# Nanobody substitutions at a helical site on FlgN

An isoleucine on one helix of FlgN, from Opitutaceae, stood out at this site: framework, CDR1 and CDR2 side chains of the starting nanobody all converged on it. Around it lay leucines and alanines, bordered by charged residues.

Target sequence: MNNTATACEELLAALREELAGYGGVLALFDEQQTHLWNRDAARVAATAVAIDEMMQTVSRQRSVREAWVAGFARARQRPATSTLLDLLPLFPEDTQILLRALVTEISRLLRRVRRRARQNHQLLTRVCQLHHELLALVRPDSRADSTYSADGRLPAPAGSTLRIAG

Starting binder sequence: QVQLVESGGGLVQAGGSLRLSCAASGFTFNPILMAWYRQAPGKEREWVAAIEVADGETKYADSVKGRFTISRDNAKNTVYLQMNSLKPEDTAVYYCYVLSLNHYWGQGTQVTVSA

In silico complex, binder last:
Amino acid sequence: MNNTATACEELLAALREELAGYGGVLALFDEQQTHLWNRDAARVAATAVAIDEMMQTVSRQRSVREAWVAGFARARQRPATSTLLDLLPLFPEDTQILLRALVTEISRLLRRVRRRARQNHQLLTRVCQLHHELLALVRPDSRADSTYSADGRLPAPAGSTLRIAG
Amino acid sequence: QVQLVESGGGLVQAGGSLRLSCAASGFTFNPILMAWYRQAPGKEREWVAAIEVADGETKYADSVKGRFTISRDNAKNTVYLQMNSLKPEDTAVYYCYVLSLNHYWGQGTQVTVSA
């Protein structure tokens, strides 16, 4: 019986950390956009690194939470593929309200993160392309394979990869 | 810094009404849920009512359904609890709760319902 109370606290804390992570990513995108507007390439690069690092951290937190949810489901003789929404009736009513609110907001922030990542990917790709073109003018033998890679080191522009599936 | 300012508590006779309010300020990330909890002497804190900010959906504990109404000022981060048909068992310290990137508790306001 104490397992349910401890489980509630652990899950709520994990979801709040995940939420805070996405909020932090959005704040870094806002900062980066300011640096792009000011043409501050060094700070654009620095915030790109910070965004990538924070996205990796959030991805790890999400994976840990998903594993926790699968373990919780198995412990209650539910399929390991159960979503958090499938498991909601197993929680106290006030906890269900908090969980639903957190899941809803995480989904909203993730959509915003994906949108900002696509916009920034397009901008960063163009900036790298222009820098490559400028390097080719100065050093005609420079290779054209020096593309600023935004695939996987920055927030991916992939579709709906976050599932609030617990 | 985040601040929660509660008001509206006091002493009231059974069958009476009170309206609690909680003004929330200082958030850099808008609240996602606002709620009221209460704690009677010698008891654990219990949930009373909640309102989701995004869609205005409300939920109530069974013990207060039909008597209490939670509402929010859409233009401000202020939440209200209209408490009607009060009973002595409603006597408690009432706490404002706000969920954002962190969660926050008010310092509580005393509600006393005399027989």

All structures were computed, and every verdict on binding came from a prediction, not a measurement. Residues are numbered sequentially along each chain, without an antibody numbering scheme. Each candidate was built from the baseline, meaning the best design up to that point.

## 1. Ser100 to Phe, Leu101 to Lys

In the binder's CDR3, Ser100 grazed target Leu19, while Leu101 rested against target Leu19 and Ala20. With Phe100 and Lys101 in place, the binder was predicted to underperform the baseline badly. No reliable pose emerged, and the pair was dropped. Placing a charge on a nonpolar patch may have been costly, but the bulky phenylalanine could also have contributed.

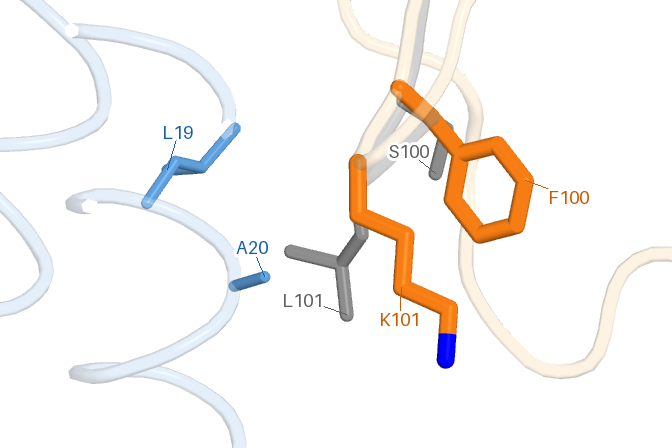
Binder Ser100 to Phe and Leu101 to Lys beside target Leu19 and Ala20, with old side chains gray, new ones orange and target residues blue. In every panel, a dashed line is a polar contact in that particular model; the text counts only contacts that most of the models share.

## 2. Tyr97 to Trp

Binder Tyr97, in CDR3, lay against target Leu98. Given tryptophan there, predicted binding dropped steeply. The candidate could not be placed with confidence, so tyrosine stayed. The fused rings were possibly too large for the space beside Leu98.

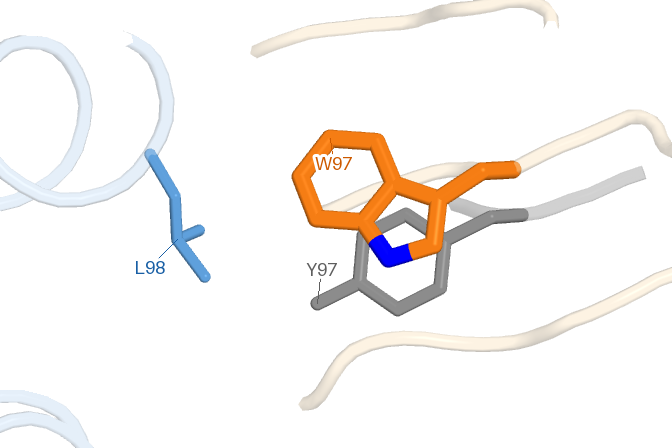
Binder Tyr97 to Trp beside target Leu98.

## 3. Tyr97 to His

The same tyrosine over target Leu98 was next exchanged for a smaller ring. Once histidine was introduced, the modelled interaction was roughly preserved. His97 only brushed Leu98, binder Ile32 traded target Leu102 for Leu19, and binder His103 gained a hydrogen bond to target Arg16. These gains and losses may have cancelled, and the baseline was kept.

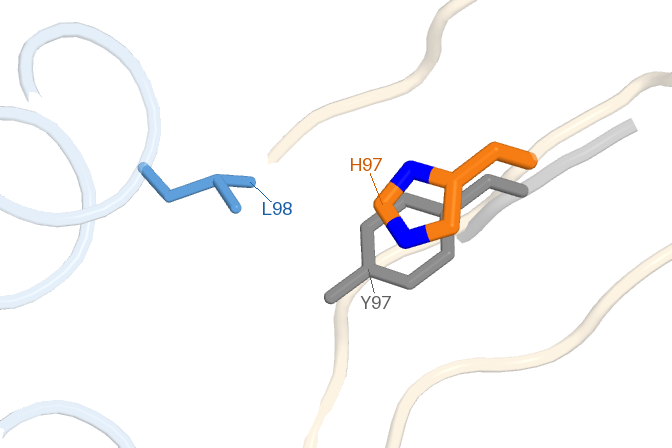
Binder Tyr97 to His beside target Leu98.

## 4. Phe29 to Met

Phe29, in the binder's CDR1, leaned on target Glu105 and Leu109. For the methionine variant, computed affinity held about steady. Met29 scarcely reached either residue, and binder Ile32 lost contact with target Leu102, which suggested that the phenylalanine's packing had contributed little. The substitution was not adopted.

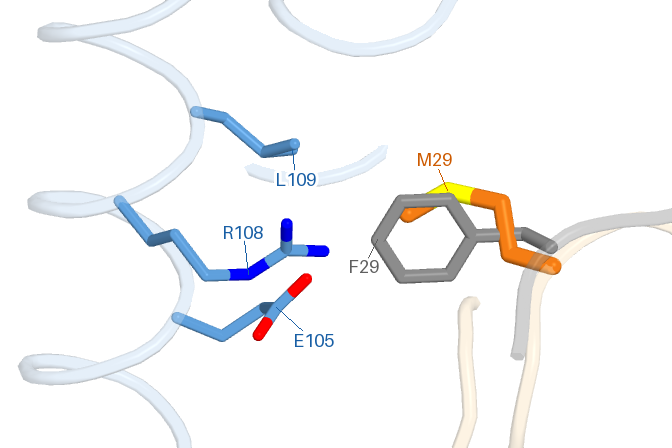
Binder Phe29 to Met near target Glu105, Arg108 and Leu109.

## 5. Ile32 to Arg, Leu33 to Tyr, Glu52 to Asp

In the binder's CDR1, Ile32 contacted target Leu102 and Glu105, and Leu33 covered target Ile97, Leu98 and Ala101. Glu52, in CDR2, skimmed target Arg100. The variant carrying all three substitutions was predicted to be the weaker binder and was set aside.

Arg32 lay against target Glu105 and Arg108, bringing positive charges close together. Tyr33 kept the leucine's partners, and Asp52 had no stable contact. Binder Leu99 gained target Ala101, while binder Trp47 and Leu101 lost target Glu93 and Leu19, respectively. Charge repulsion and crowding by the tyrosine were both plausible causes.

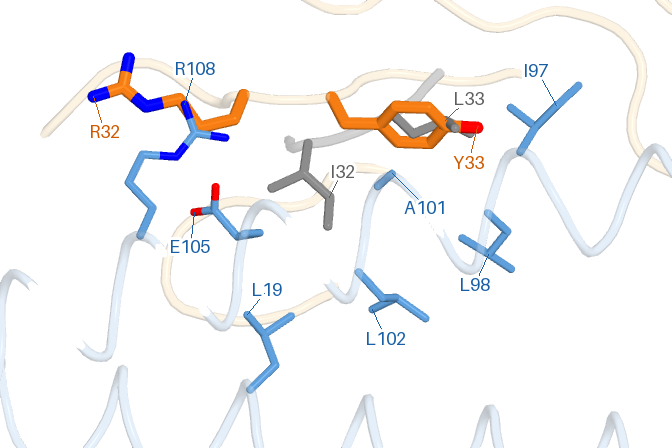
Binder Ile32 to Arg and Leu33 to Tyr among target Ile97, Leu98, Ala101, Leu102, Glu105 and Arg108.

## 6. Tyr97 to Glu

This candidate replaced the binder's ring on target Leu98 with an acid. With Glu97 in place, the binder was expected to fall far short of the baseline. It yielded no trustworthy pose and was discarded. A carboxylate would probably lose water beside leucine without gaining a polar partner.

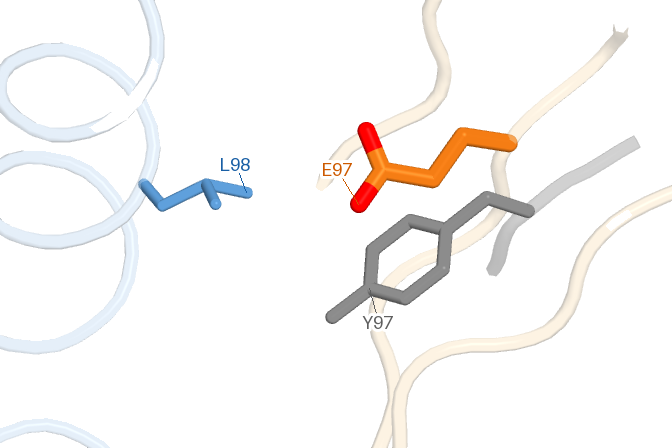
Binder Tyr97 to Glu beside target Leu98.

## 7. Ile32 to Trp, Leu99 to Met, Leu101 to Ile

Binder Ile32 touched target Leu102 and Glu105. In CDR3, Leu99 met target Arg16 and Leu102, and Leu101 met target Leu19 and Ala20. Given these substitutions, modelled binding fell sharply. No dependable complex resulted, and the baseline stood. All the new side chains were hydrophobic, which pointed to a problem of size or shape without identifying the position responsible.

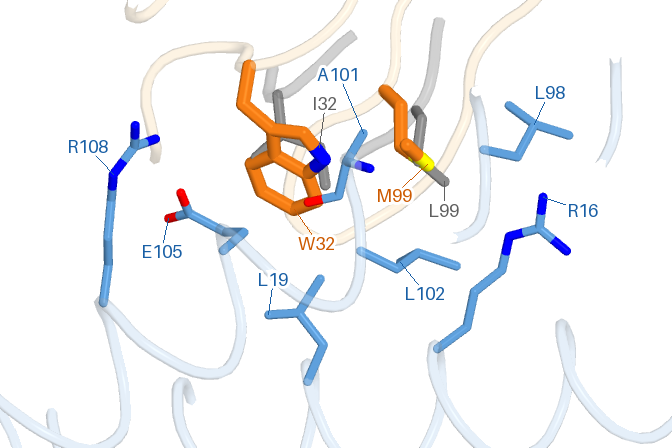
Binder Ile32 to Trp and Leu99 to Met near target Arg16, Leu19, Leu98, Leu102 and Glu105.

## 8. Glu52 to Ile

Binder Glu52 made only glancing contact with target Arg100. Once it became isoleucine, the predicted interaction was strengthened, and this candidate became the baseline.

Ile52 settled onto target Ile97 and Ala101. Binder Glu57 formed a salt bridge with target Arg100, although binder Trp47 left target Ile97. The likely benefit was that a branched hydrocarbon covered nonpolar surface the glutamate had left unused.

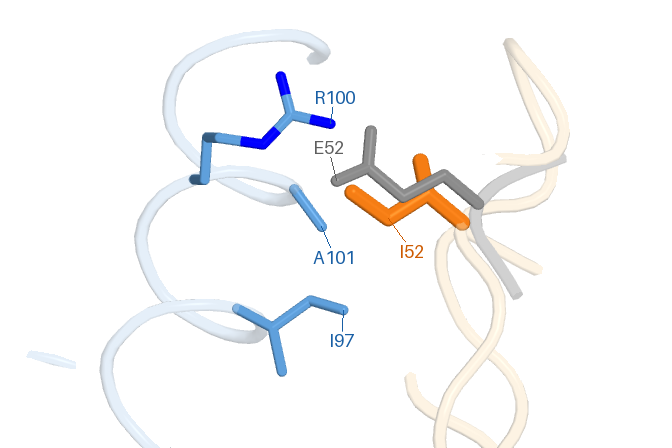
Binder Glu52 to Ile beside target Ile97, Arg100 and Ala101.

## 9. Leu33 to Phe

Binder Leu33 still sat over target Ile97, Leu98 and Ala101. For the phenylalanine variant, predicted affinity declined, so leucine was retained. Phe33 touched the same residues, and binder Trp47 regained target Ile97, so the contacts did not explain the loss. A ring may simply have been too bulky this close to the helix.

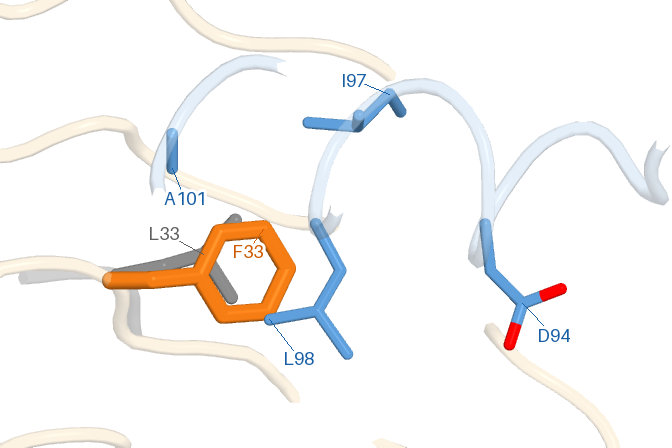
Binder Leu33 to Phe near target Asp94, Ile97, Leu98 and Ala101.

## 10. Ala50 to Val, Leu101 to Asp

Binder Ala50, in CDR2, touched target Ile97. Binder Leu101 covered target Leu19 and Ala20, and its backbone hydrogen-bonded to target Arg16. Built from the baseline, the double variant was computed to be much the weaker binder. It had no credible pose and was rejected. As in the first candidate, a charge at binder position 101 was a reasonable suspect, but neither candidate tested it alone.

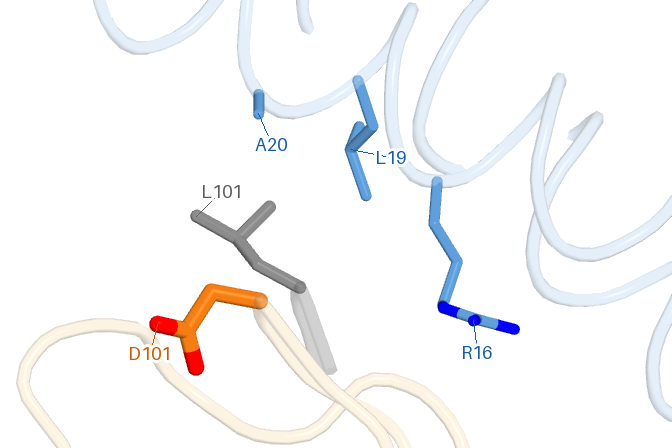
Binder Leu101 to Asp, with the variant laid onto the earlier design's pose, near target Arg16, Leu19 and Ala20.

## 11. Ile32 to Thr, Asp55 to Thr, Ser100 to Pro

Binder Ile32 rested on target Leu102 and Glu105. Asp55, in CDR2, just reached target Arg100, and binder Ser100 brushed target Arg16 and Leu19. With these substitutions in place, the binder was predicted to trail the baseline by a wide margin. Its placement was uncertain, and none was kept. Threonine may have weakened nonpolar packing at position 32, or proline may have distorted CDR3.

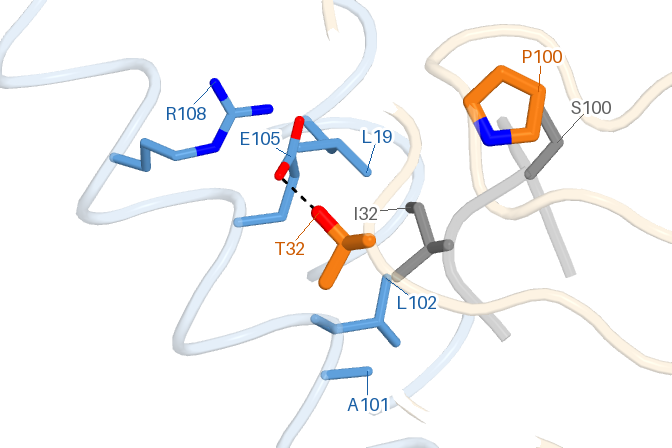
Binder Ile32 to Thr and Ser100 to Pro near target Leu19, Ala101, Leu102 and Glu105.

## 12. Phe29 to Tyr, Ile32 to Val, Lys59 to Phe

In this baseline, binder Phe29 contacted target Leu19, Glu105 and Leu109, and binder Ile32 contacted target Leu102 and Glu105. Lys59, in CDR2, lay along target Ile97. Given the three substitutions, computed binding rose, and all were carried forward.

Tyr29 stayed on both leucines and hydrogen-bonded to Glu105, Val32 added target Ala101, and Phe59 rested on Ile97. Binder Trp47 regained target Ile97 while binder Ala50 and Ile52 lost it, and the Glu57 salt bridge to target Arg100 disappeared. The hydrogen bond, a better-fitting valine or a less polar cover for Ile97 could each have helped.

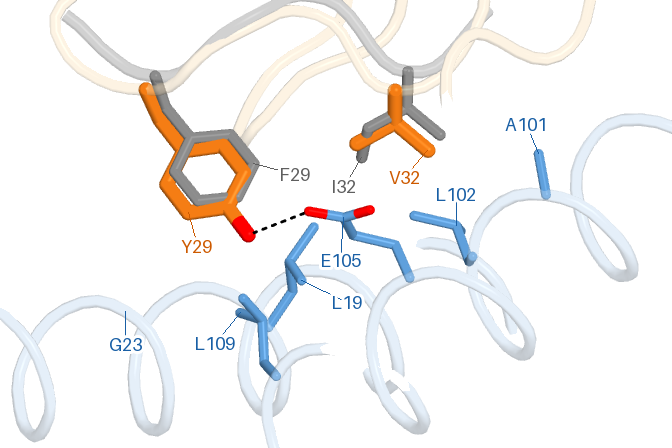
Binder Phe29 to Tyr and Ile32 to Val among target Leu19, Ala101, Leu102, Glu105 and Leu109.

## 13. Leu33 to Ala, Asn102 to Gly

Binder Leu33 pressed on target Ile97, Leu98 and Ala101, while Asn102, in CDR3, grazed target Arg16. Once both were shortened, the modelled interaction was strengthened, giving a new baseline.

Ala33 only skimmed target Leu98 and Ala101, and Gly102 still grazed Arg16. However, binder Ala50 and Ile52 returned to target Ile97, and binder Tyr37 packed against target Asp94, although Ile52 lost a contact with target Arg100. Less bulk at position 33 may have let its neighbours close in, consistent with the poorer predictions for rings there. The glycine's share could not be separated.

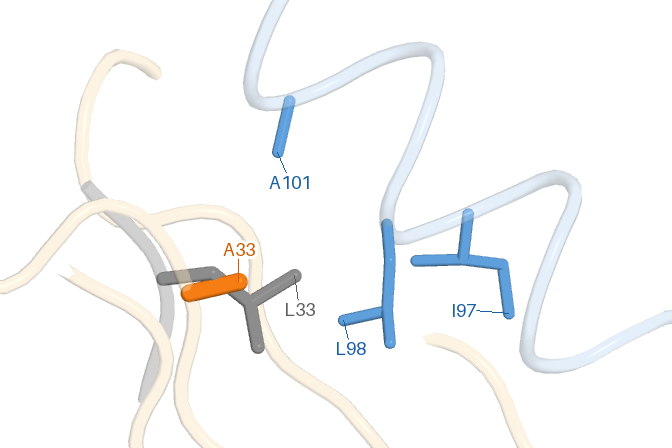
Binder Leu33 to Ala beside target Ile97, Leu98 and Ala101.

## 14. Asn30 to Lys

Asn30, in the binder's CDR1, had no consistent contact with the target. For the lysine variant, expected affinity stayed about level, and the baseline was unchanged. Lys30 formed a salt bridge with target Glu105, but the cost of shedding water and ordering a flexible side chain may have offset the attraction.

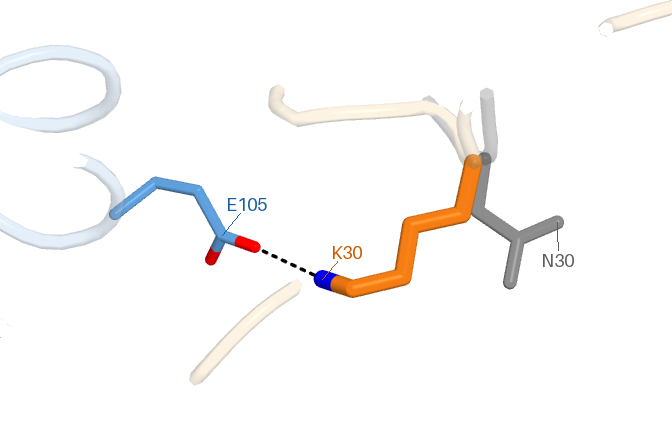
Binder Asn30 to Lys beside target Glu105.

## 15. Tyr97 to Asp, Gly102 to Arg

Binder Tyr97 remained on target Leu98, and binder Gly102 lightly touched target Arg16. The variant with both substitutions was predicted to be by far the weaker binder. No reliable pose was found, and it was dropped. The result echoed that of glutamate at position 97, though repulsion between the new arginine and target Arg16 may also have mattered.

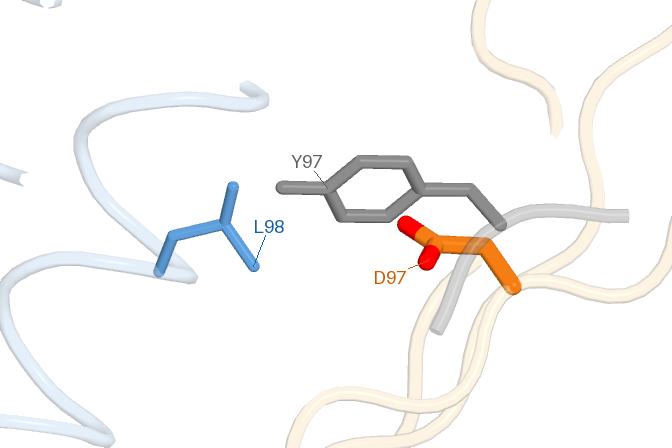
Binder Tyr97 to Asp beside target Leu98.

## The best design and what the predictions favored

Candidate 13 was the best overall, with a confidently modelled interface and far better predicted binding than the start. It carried Phe29 to Tyr, Ile32 to Val, Leu33 to Ala, Glu52 to Ile, Lys59 to Phe and Asn102 to Gly.

Final binder sequence: QVQLVESGGGLVQAGGSLRLSCAASGFTYNPVAMAWYRQAPGKEREWVAAIIVADGETFYADSVKGRFTISRDNAKNTVYLQMNSLKPEDTAVYYCYVLSLGHYWGQGTQVTVSA

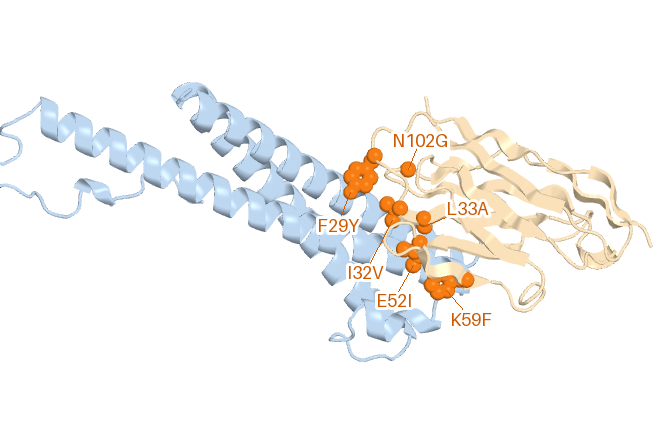
The final complex, with the target pale blue, the binder pale orange and side chains that differ from the start as orange spheres.

The predictions favored a nonpolar cover for target Ile97, supplied by binder Trp47, Ala50, Ile52 and Phe59. Ile52 was the only substitution that improved predicted binding on its own. Along the same helix, the best design placed compact side chains at binder positions 32 and 33, and made hydrogen bonds from binder Tyr37 to target Asp94 and from binder Tyr29 to target Glu105.

In CDR3, the models favored a single ring, tyrosine or histidine, at position 97 over target Leu98. Binder Leu99 covered target Arg16, Leu98 and Leu102, and binder Leu101 covered target Leu19 and Ala20. Both leucines looked worth keeping, although they were only replaced in combinations.

The predictions argued against tryptophan or an acid at binder position 97, rings at 33 and, less certainly, a charge at 101. Overall, they favored closely fitted nonpolar side chains over added bulk or added charge.